# A minibinder against a Pseudomonas DUF2195 protein, side chain by side chain

Our starting design is a 66-residue minibinder that lays its second strand alongside a strand of its target, a DUF2195 family protein from Pseudomonas. All structures here are computed, and so is every verdict on whether a change helps, hurts or leaves binding alone; nothing is measured.

Here is the target: MLRTRLLVCLCLLSPLACSAEDIRLDNELADCAAVRLAPLAVQGNLATVEGDVELSKPIGDCACFSALARYTSSVEVEGVEQVLQQGLVNLKTGGKKTLVLASDPALIQGETTILTLSCAPPL

And here is the starting binder: NYYFDDDDDFYYFYKFLKKFAKEKGLDVKVIFDGDTFYFFFYRNGDSVVIDDEEIYEAFYEKLREN

Backbone model:
């Protein structure tokens, strides 16, 4: 599968040739919260990723208003980011967090997914 | 240093999202999943994404009214 995809890229062929299930993490909170991402998963109609969060210090020390962070999931189509999902994640404690990347896995098929993590606005 | 341990803040934001969607002629689904809060807007079954800035600005405007 992987080697066949390299050949298809030369031929400008099908979306199945783009197997980039990679998630690029843009972690603005990296000084406080390290995140390791598991591979993309599909559960029913949802595309998800599990992030394992390790807190070296509370995210308030990274200028957040609270332990609440916000995330977005997007894809880049022809150089333009298109947001697919938004939400909030509680980082008061570390550990495993499951994030929804898309409400339909077909939306990220063949695309690089960009996951952005930043401070949530105060609630 | 920060305010997180107040379940009332999530409840107010949830109620706001329901109102916000209704005022825009949208449906909204809100999901709590342990440490994660996320939401979807729909128009006639089609997914609609609204910029975070528009959502939070409207939320803060509503808070100032109270």
């Amino acid at each position: 599968m992987l080697r066949t995809r390299l050949l298809v890229c030369l031929c400008l062929l099908s979306p199945l040739a783009c197997s980039a299930e990679d998630i690029r993490l843009d972690n603005e909170l990296a000084d406080c919260a390290a995140v390791r991402l598991a591979p993309l998963a599909v559960q029913g109609n949802l595309a998800t990723v599990e992030g394992d969060v390790e807190l070296s210090k509370p995210i308030g020390d990274c200028a957040c208003f609270s332990a609440l962070a916000r995330y977005t999931s997007s894809v880049e189509v022809e150089g333009v980011e298109q947001v697919l999902q938004q939400g909030l994640v509680n980082l008061k404690t570390g550990g495993k967090k499951t994030l929804v990347l898309a409400s339909d896995p077909a939306l990220i098929q063949g695309e690089t997914t960009i996951l952005t993590l930043s401070c949530a606005p105060p609630l | 240093n920060y305010y997180f341990d107040d379940d009332d803040d999530f409840y107010y934001f949830y109620k706001f999202l329901k109102k916000f969607a209704k005022e825009k002629g949208l449906d909204v689904k809100v999901i709590f999943d342990g440490d994660t809060f996320y939401f979807f807007f729909y128009r006639n079954g089609d997914s609609v994404v609204i910029d975070d800035e528009e959502i939070y600005e409207a939320f803060y405007e509503k808070l100032r009214e109270n």

Binder D35, F37 and F39 make backbone hydrogen bonds to target N90, L88 and Q85. The binder's helices bring F10, F13, Y56, F59 and Y60 against a hydrophobic patch formed by target L68, L88 and P121 to L123. Binder D35 and D52 form salt bridges with target K97 and R70, respectively.

## F10->M

We begin in the binder's first helix, where F10 rests against target L68 and L123. Methionine here is favored by the calculation, and this candidate becomes the current lead. M10 meets target L88 instead; a flexible hydrophobic chain may settle among these leucines more easily than a rigid ring.

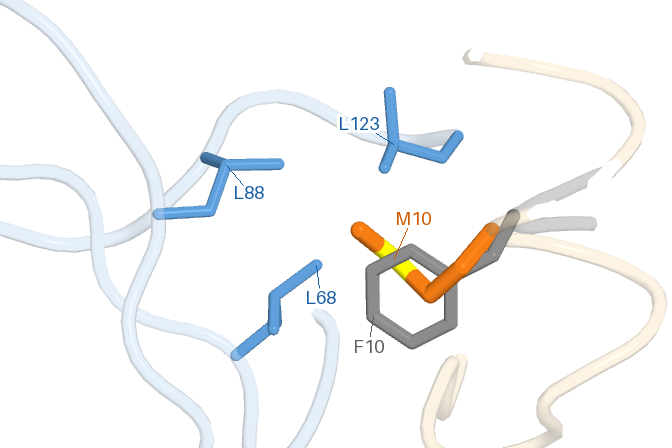
F10->M beside target L68, L88 and L123, with the old side chain gray, the new one orange and target residues blue. Only one of the repeated predictions is pictured each time, with dashes for its possible hydrogen bonds; some don't hold up in repeat predictions, and the text doesn't count them.

## F37->V

On the binder's second strand, F37 holds target L88 through both backbone and side chain. The valine candidate comes out behind in the prediction, so we keep phenylalanine. The backbone bond survives, but the side-chain contact goes, probably because valine is too short.

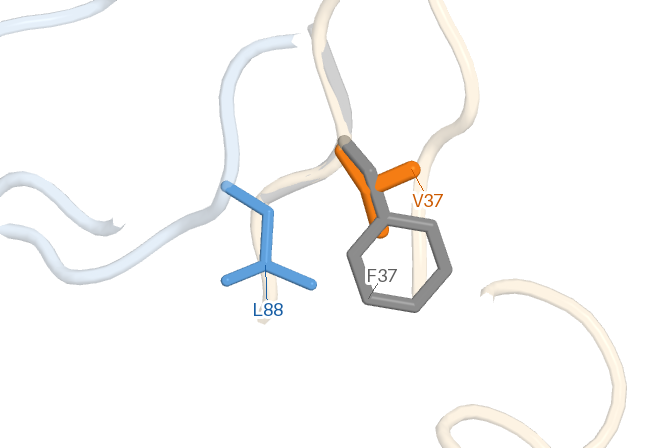
F37->V with target L88.

## F13->Y/I55->L

Binder F13, in the first helix, touches target L88 and L123, while I55, in the second, only grazes Q86. Together these changes are strongly disfavored by the calculation and are dropped. Y13 adds contact with target L68 and a hydrogen bond to P121's backbone, L55 stays marginal, and binder M10 loses L88. The hydroxyl may disturb the hydrophobic cluster, though either change could be responsible.

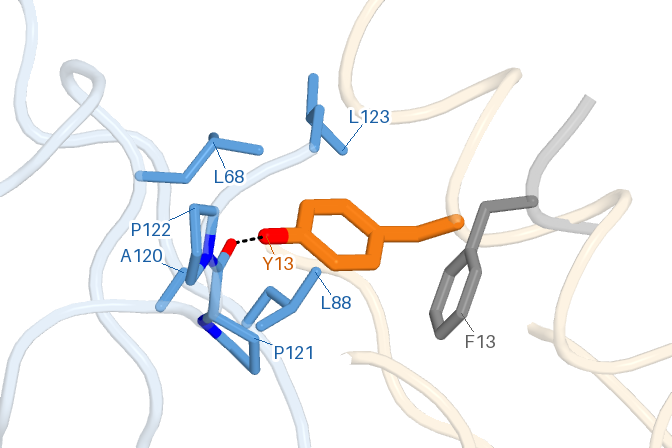
F13->Y among target L68, L88 and P121 to L123.

## D35->Y

Just before the binder's second strand, D35 lies against target N90 and pairs with K97. Tyrosine is predicted to diminish binding sharply, so aspartate stays. Y35 keeps the backbone bond to N90 and touches K97, but a neutral ring cannot make the salt bridge, which likely explains much of the loss. Binder M10 also leaves target L88.

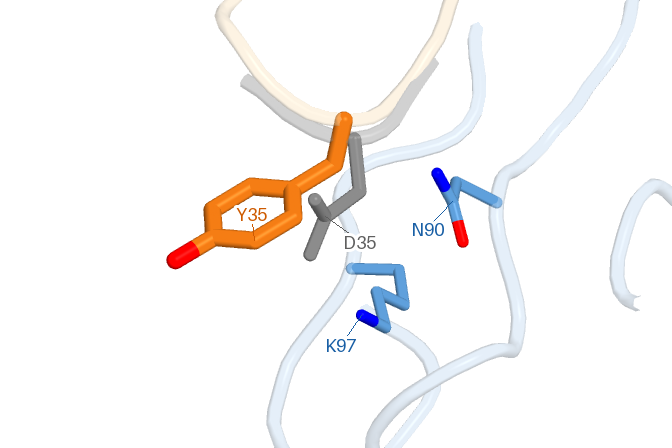
D35->Y next to target N90 and K97.

## Y2->K/D5->N/F39->K/F41->N

In the current lead's opening loop, Y2 bonds to target S66, backbone to backbone, and D5 has no lasting partner. On the strand, F39 bonds to target Q85 and leans on Q86, which F41 just brushes. This candidate is far less likely to bind, by the model, and we set it aside. No reliable placement emerges. Removing both strand rings may undermine the binder's fold, but we cannot separate the changes.

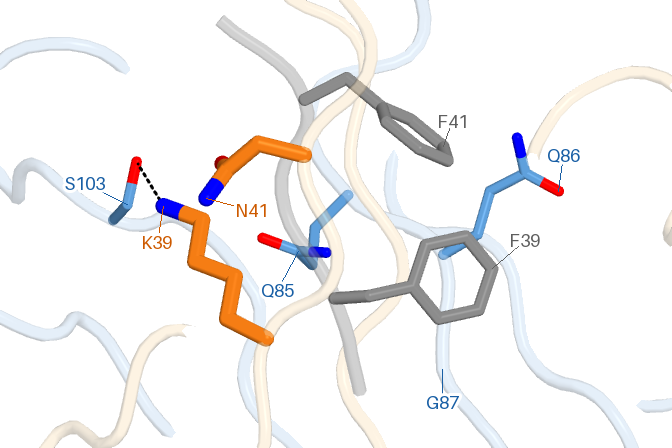
F39->K/F41->N near target Q85, Q86, G87 and S103.

## Y2->T/F40->Y

Here binder Y2, with its bond to target S66, changes alongside strand residue F40, which lies over target Q85 and S103. Predicted binding is essentially unchanged, and the current lead stays. Y40 gains a hydrogen bond to Q85, while T2 disengages and binder F39 loses its own bond to Q85. Gains and losses may simply cancel.

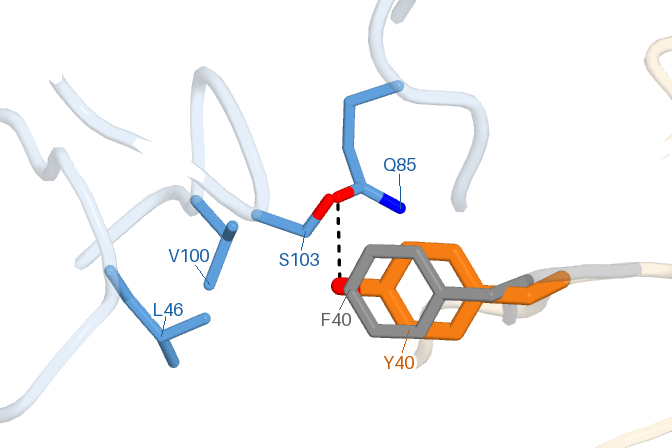
F40->Y with target L46, Q85, V100 and S103.

## F39->L/Y56->R

Binder F39 sits along target Q85 and Q86, and Y56, in the second helix, covers P121 and L123. The pair is computed to be highly unfavorable and is discarded. The model cannot place this binder with confidence. Arginine would bring positive charge to a hydrophobic patch near target R70, a plausible problem, though losing the ring at 39 could matter too.

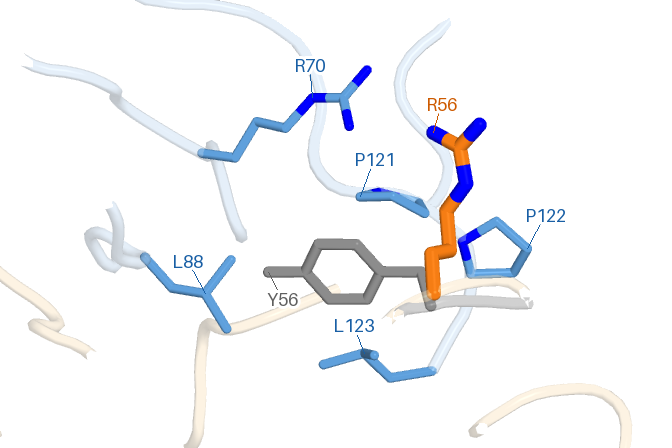
Y56->R, with the variant laid onto the earlier design's pose, near target R70, L88 and P121 to L123.

## Y3->H/I55->H

Binder Y3, in the opening loop, skims target S66 and A67, and I55 skims Q86. With histidine at both, the candidate falls far behind in the prediction, and we keep the current lead. Its position on the target becomes uncertain, which such faint original contacts do not explain.

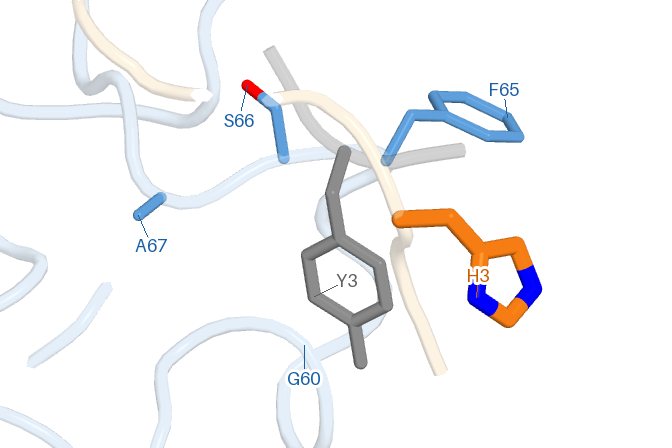
Y3->H near target F65, S66 and A67.

## F59->V

In the binder's second helix, F59 presses against target L123. The calculation heavily disfavors valine, so F59 remains. V59 touches target P121 and P122 instead, and binder Y12 now meets L123. This suggests that the patch rearranges around the space the ring leaves; valine also tends to suit helices poorly.

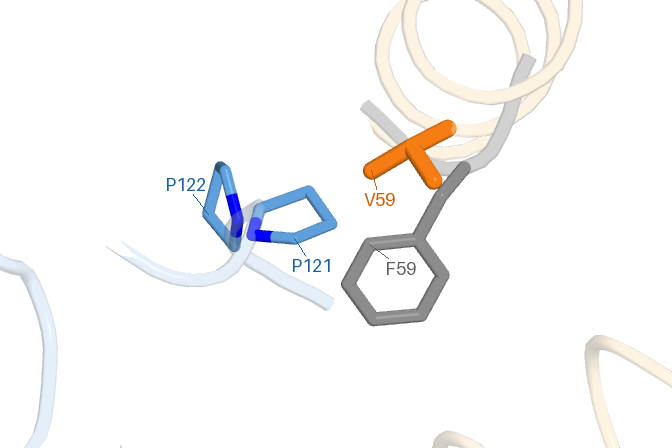
F59->V by target P121 and P122, with the old binder laid onto the new pose.

## F39->H/F41->T

Back on the strand, binder F39 contacts target Q85 and Q86, with F41 at the fringe of Q86. These changes are predicted to diminish binding greatly and are not kept. No dependable complex appears. Every replacement tried at 39 so far is smaller or more polar, so the strand may need a large ring, although none was tested alone.

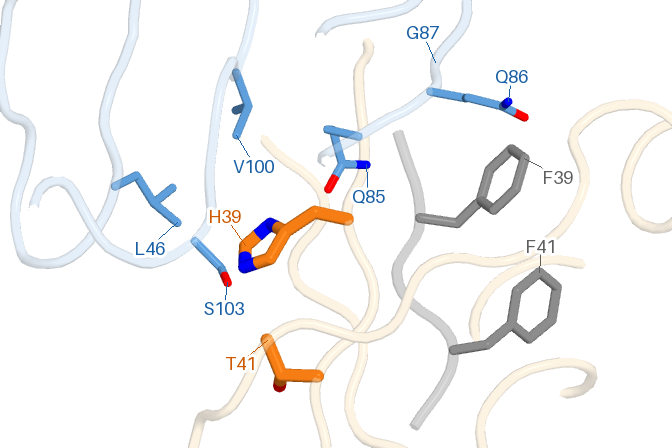
F39->H/F41->T near target Q85, Q86, G87 and V100.

## N1->Q/Y2->I/D5->W/F59->I

In the binder's opening loop, N1 brushes target F65, Y2 bonds to S66 and D5 is free; in the helix, F59 meets L123. By the model, this candidate is much less likely to bind, and the current lead holds. Its docking is unresolved. A smaller, branched residue at 59 echoes the valine result, but the loop changes may contribute.

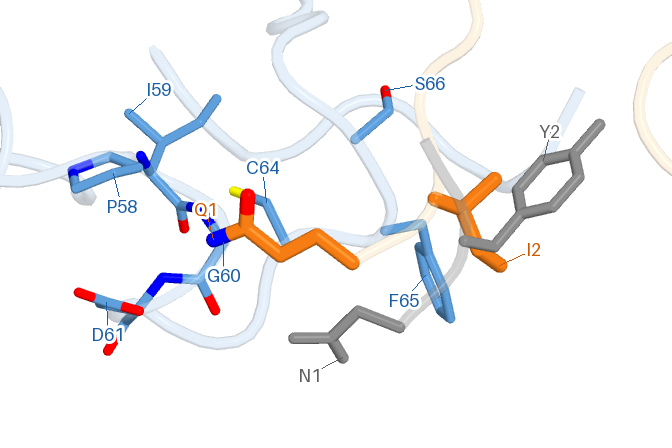
N1->Q/Y2->I, with the variant laid onto the earlier design's pose, near target C64, F65 and S66.

## I55->K

Now binder I55, with its glancing contact to target Q86, changes alone. Lysine is computed to be very unfavorable, so isoleucine stays. The model finds no convincing arrangement. Perhaps I55 supports the binder's own core, holding the helix against the strand. That would fit the leucine and histidine candidates too, though both carried another change.

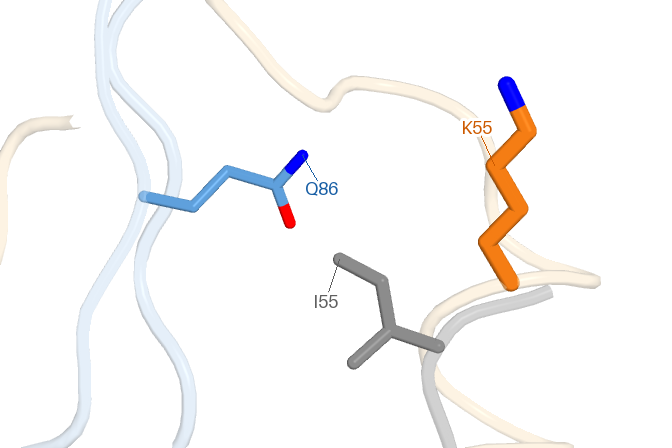
I55->K beside target Q86.

## T36->V/Y38->S

On the binder's second strand, T36 touches target V89 and Y38 touches V100. The pair is predicted to boost binding and becomes the current lead. V36 nestles against target K97, T98 and L99, while S38 keeps V100 and hydrogen-bonds to Y71. A nonpolar side chain plausibly suits L99, and a small hydroxyl may fit better near Y71, but neither earns the credit alone. The gain comes despite binder F37 losing its side-chain contact with target L88.

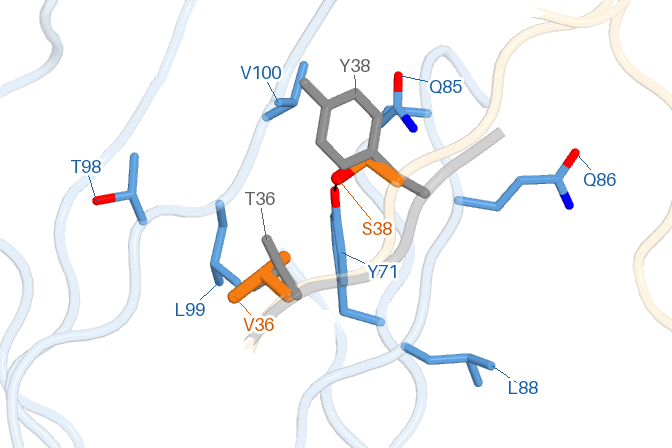
T36->V/Y38->S with target Y71, T98, L99 and V100.

## Y2->P/F39->Y/F40->M/Y42->N

In this lead, binder Y2 no longer engages the target. Along the strand, F39 follows target Q85 to G87, F40 spans L46, Q85, V100 and S103, and Y42 grazes S103. The candidate comes out ahead in the prediction, so all four changes carry forward. Y39 preserves the phenylalanine's contacts, consistent with a need for a large ring. M40 lies against target L84 and Q85, P2 and N42 stay clear, and binder F37 regains L88. The strand may seat better, though we cannot say which change is responsible.

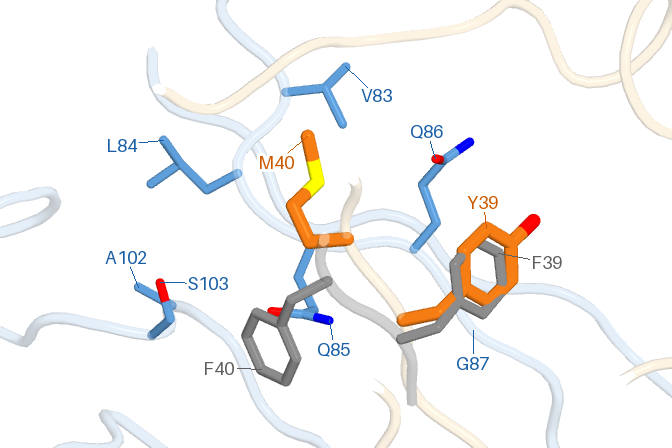
F39->Y/F40->M along target V83 to G87 and S103.

## D5->F

Binder D5 sits in the opening loop without a regular target partner. Phenylalanine is disfavored by the calculation, and we retain aspartate. F5 does reach target N90, but a hydrophobic ring against a polar amide may offer too little to justify replacing a well-solvated charge.

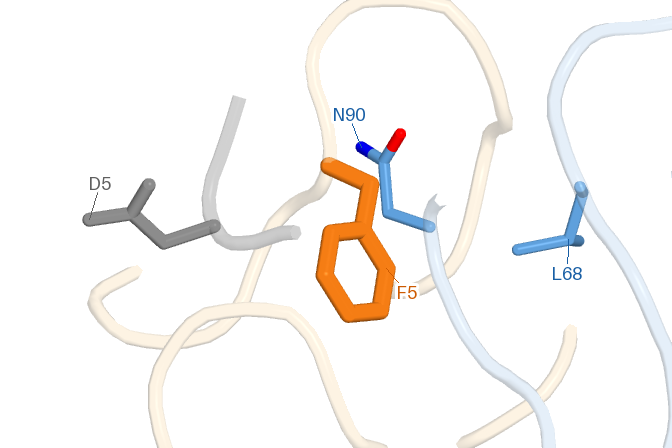
D5->F near target L68 and N90, with the old binder laid onto the new pose.

## N1->Q/F4->D/I31->E/D52->Y

Binder N1 is free, and F4 just reaches target L68. I31, on the first strand, touches target L46 and V100, and D52, in the second helix, pairs with R70 and hydrogen-bonds to Q86. This combination is predicted to diminish binding and is left out. Q1 stays free, D4 grazes target K92, and E31 keeps only L46. Y52 lies over V83, Q85 and Q86 but forfeits both polar interactions. That loss and the new charge beside L46 are both plausible causes.

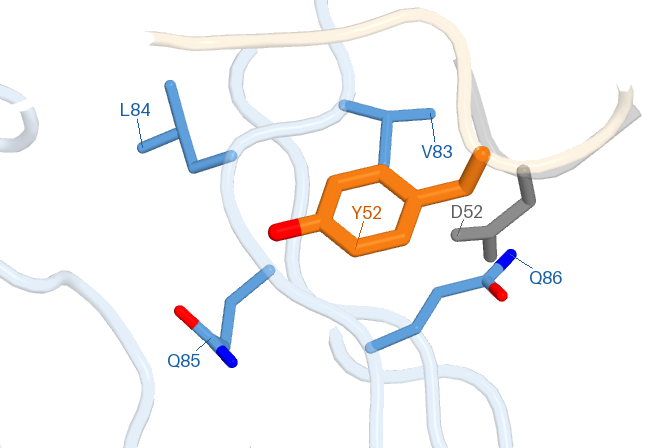
D52->Y by target V83 to Q86, with the old binder laid onto the new pose.

## What this target wants

The best design carries Y2->P/F10->M/T36->V/Y38->S/F39->Y/F40->M/Y42->N. It comes out far ahead of the start in the prediction, with a confidently modelled interface.

Its sequence is: NPYFDDDDDMYYFYKFLKKFAKEKGLDVKVIFDGDVFSYMFNRNGDSVVIDDEEIYEAFYEKLREN

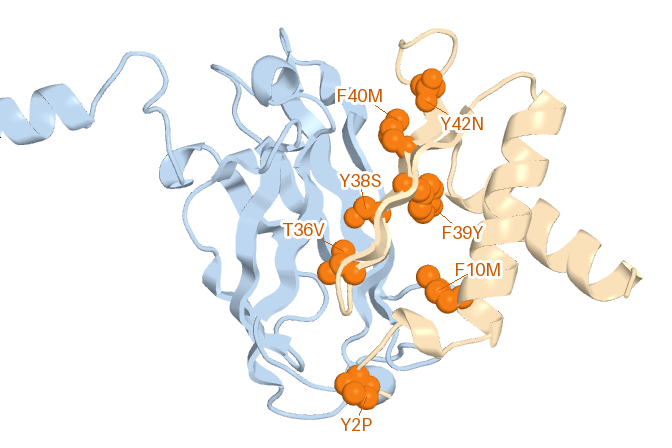
The final complex, with the target pale blue, the binder pale orange and side chains that differ from the start as orange spheres.

The predictions favor a binder strand whose backbone pairs with target Q85 to N90, carrying phenylalanine at 37 and phenylalanine or tyrosine at 39. Valine at 36, serine at 38 and methionine at 40 suit that strand, though they were tested only in combinations.

Over target L88 and P121 to L123, the model prefers hydrophobic cover: methionine at binder 10 and phenylalanine at 59, with F13, Y56 and Y60 retained alongside. It also favors aspartate at binder 35, facing target K97, and, less certainly, at 52, facing R70.

The calculations argue against shrinking the rings at binder 37 and 59, trading salt bridges for bulk, or putting lysine at 55, where isoleucine matters despite hardly meeting the target. An extra contact, as with phenylalanine at 5, does not by itself improve predicted binding.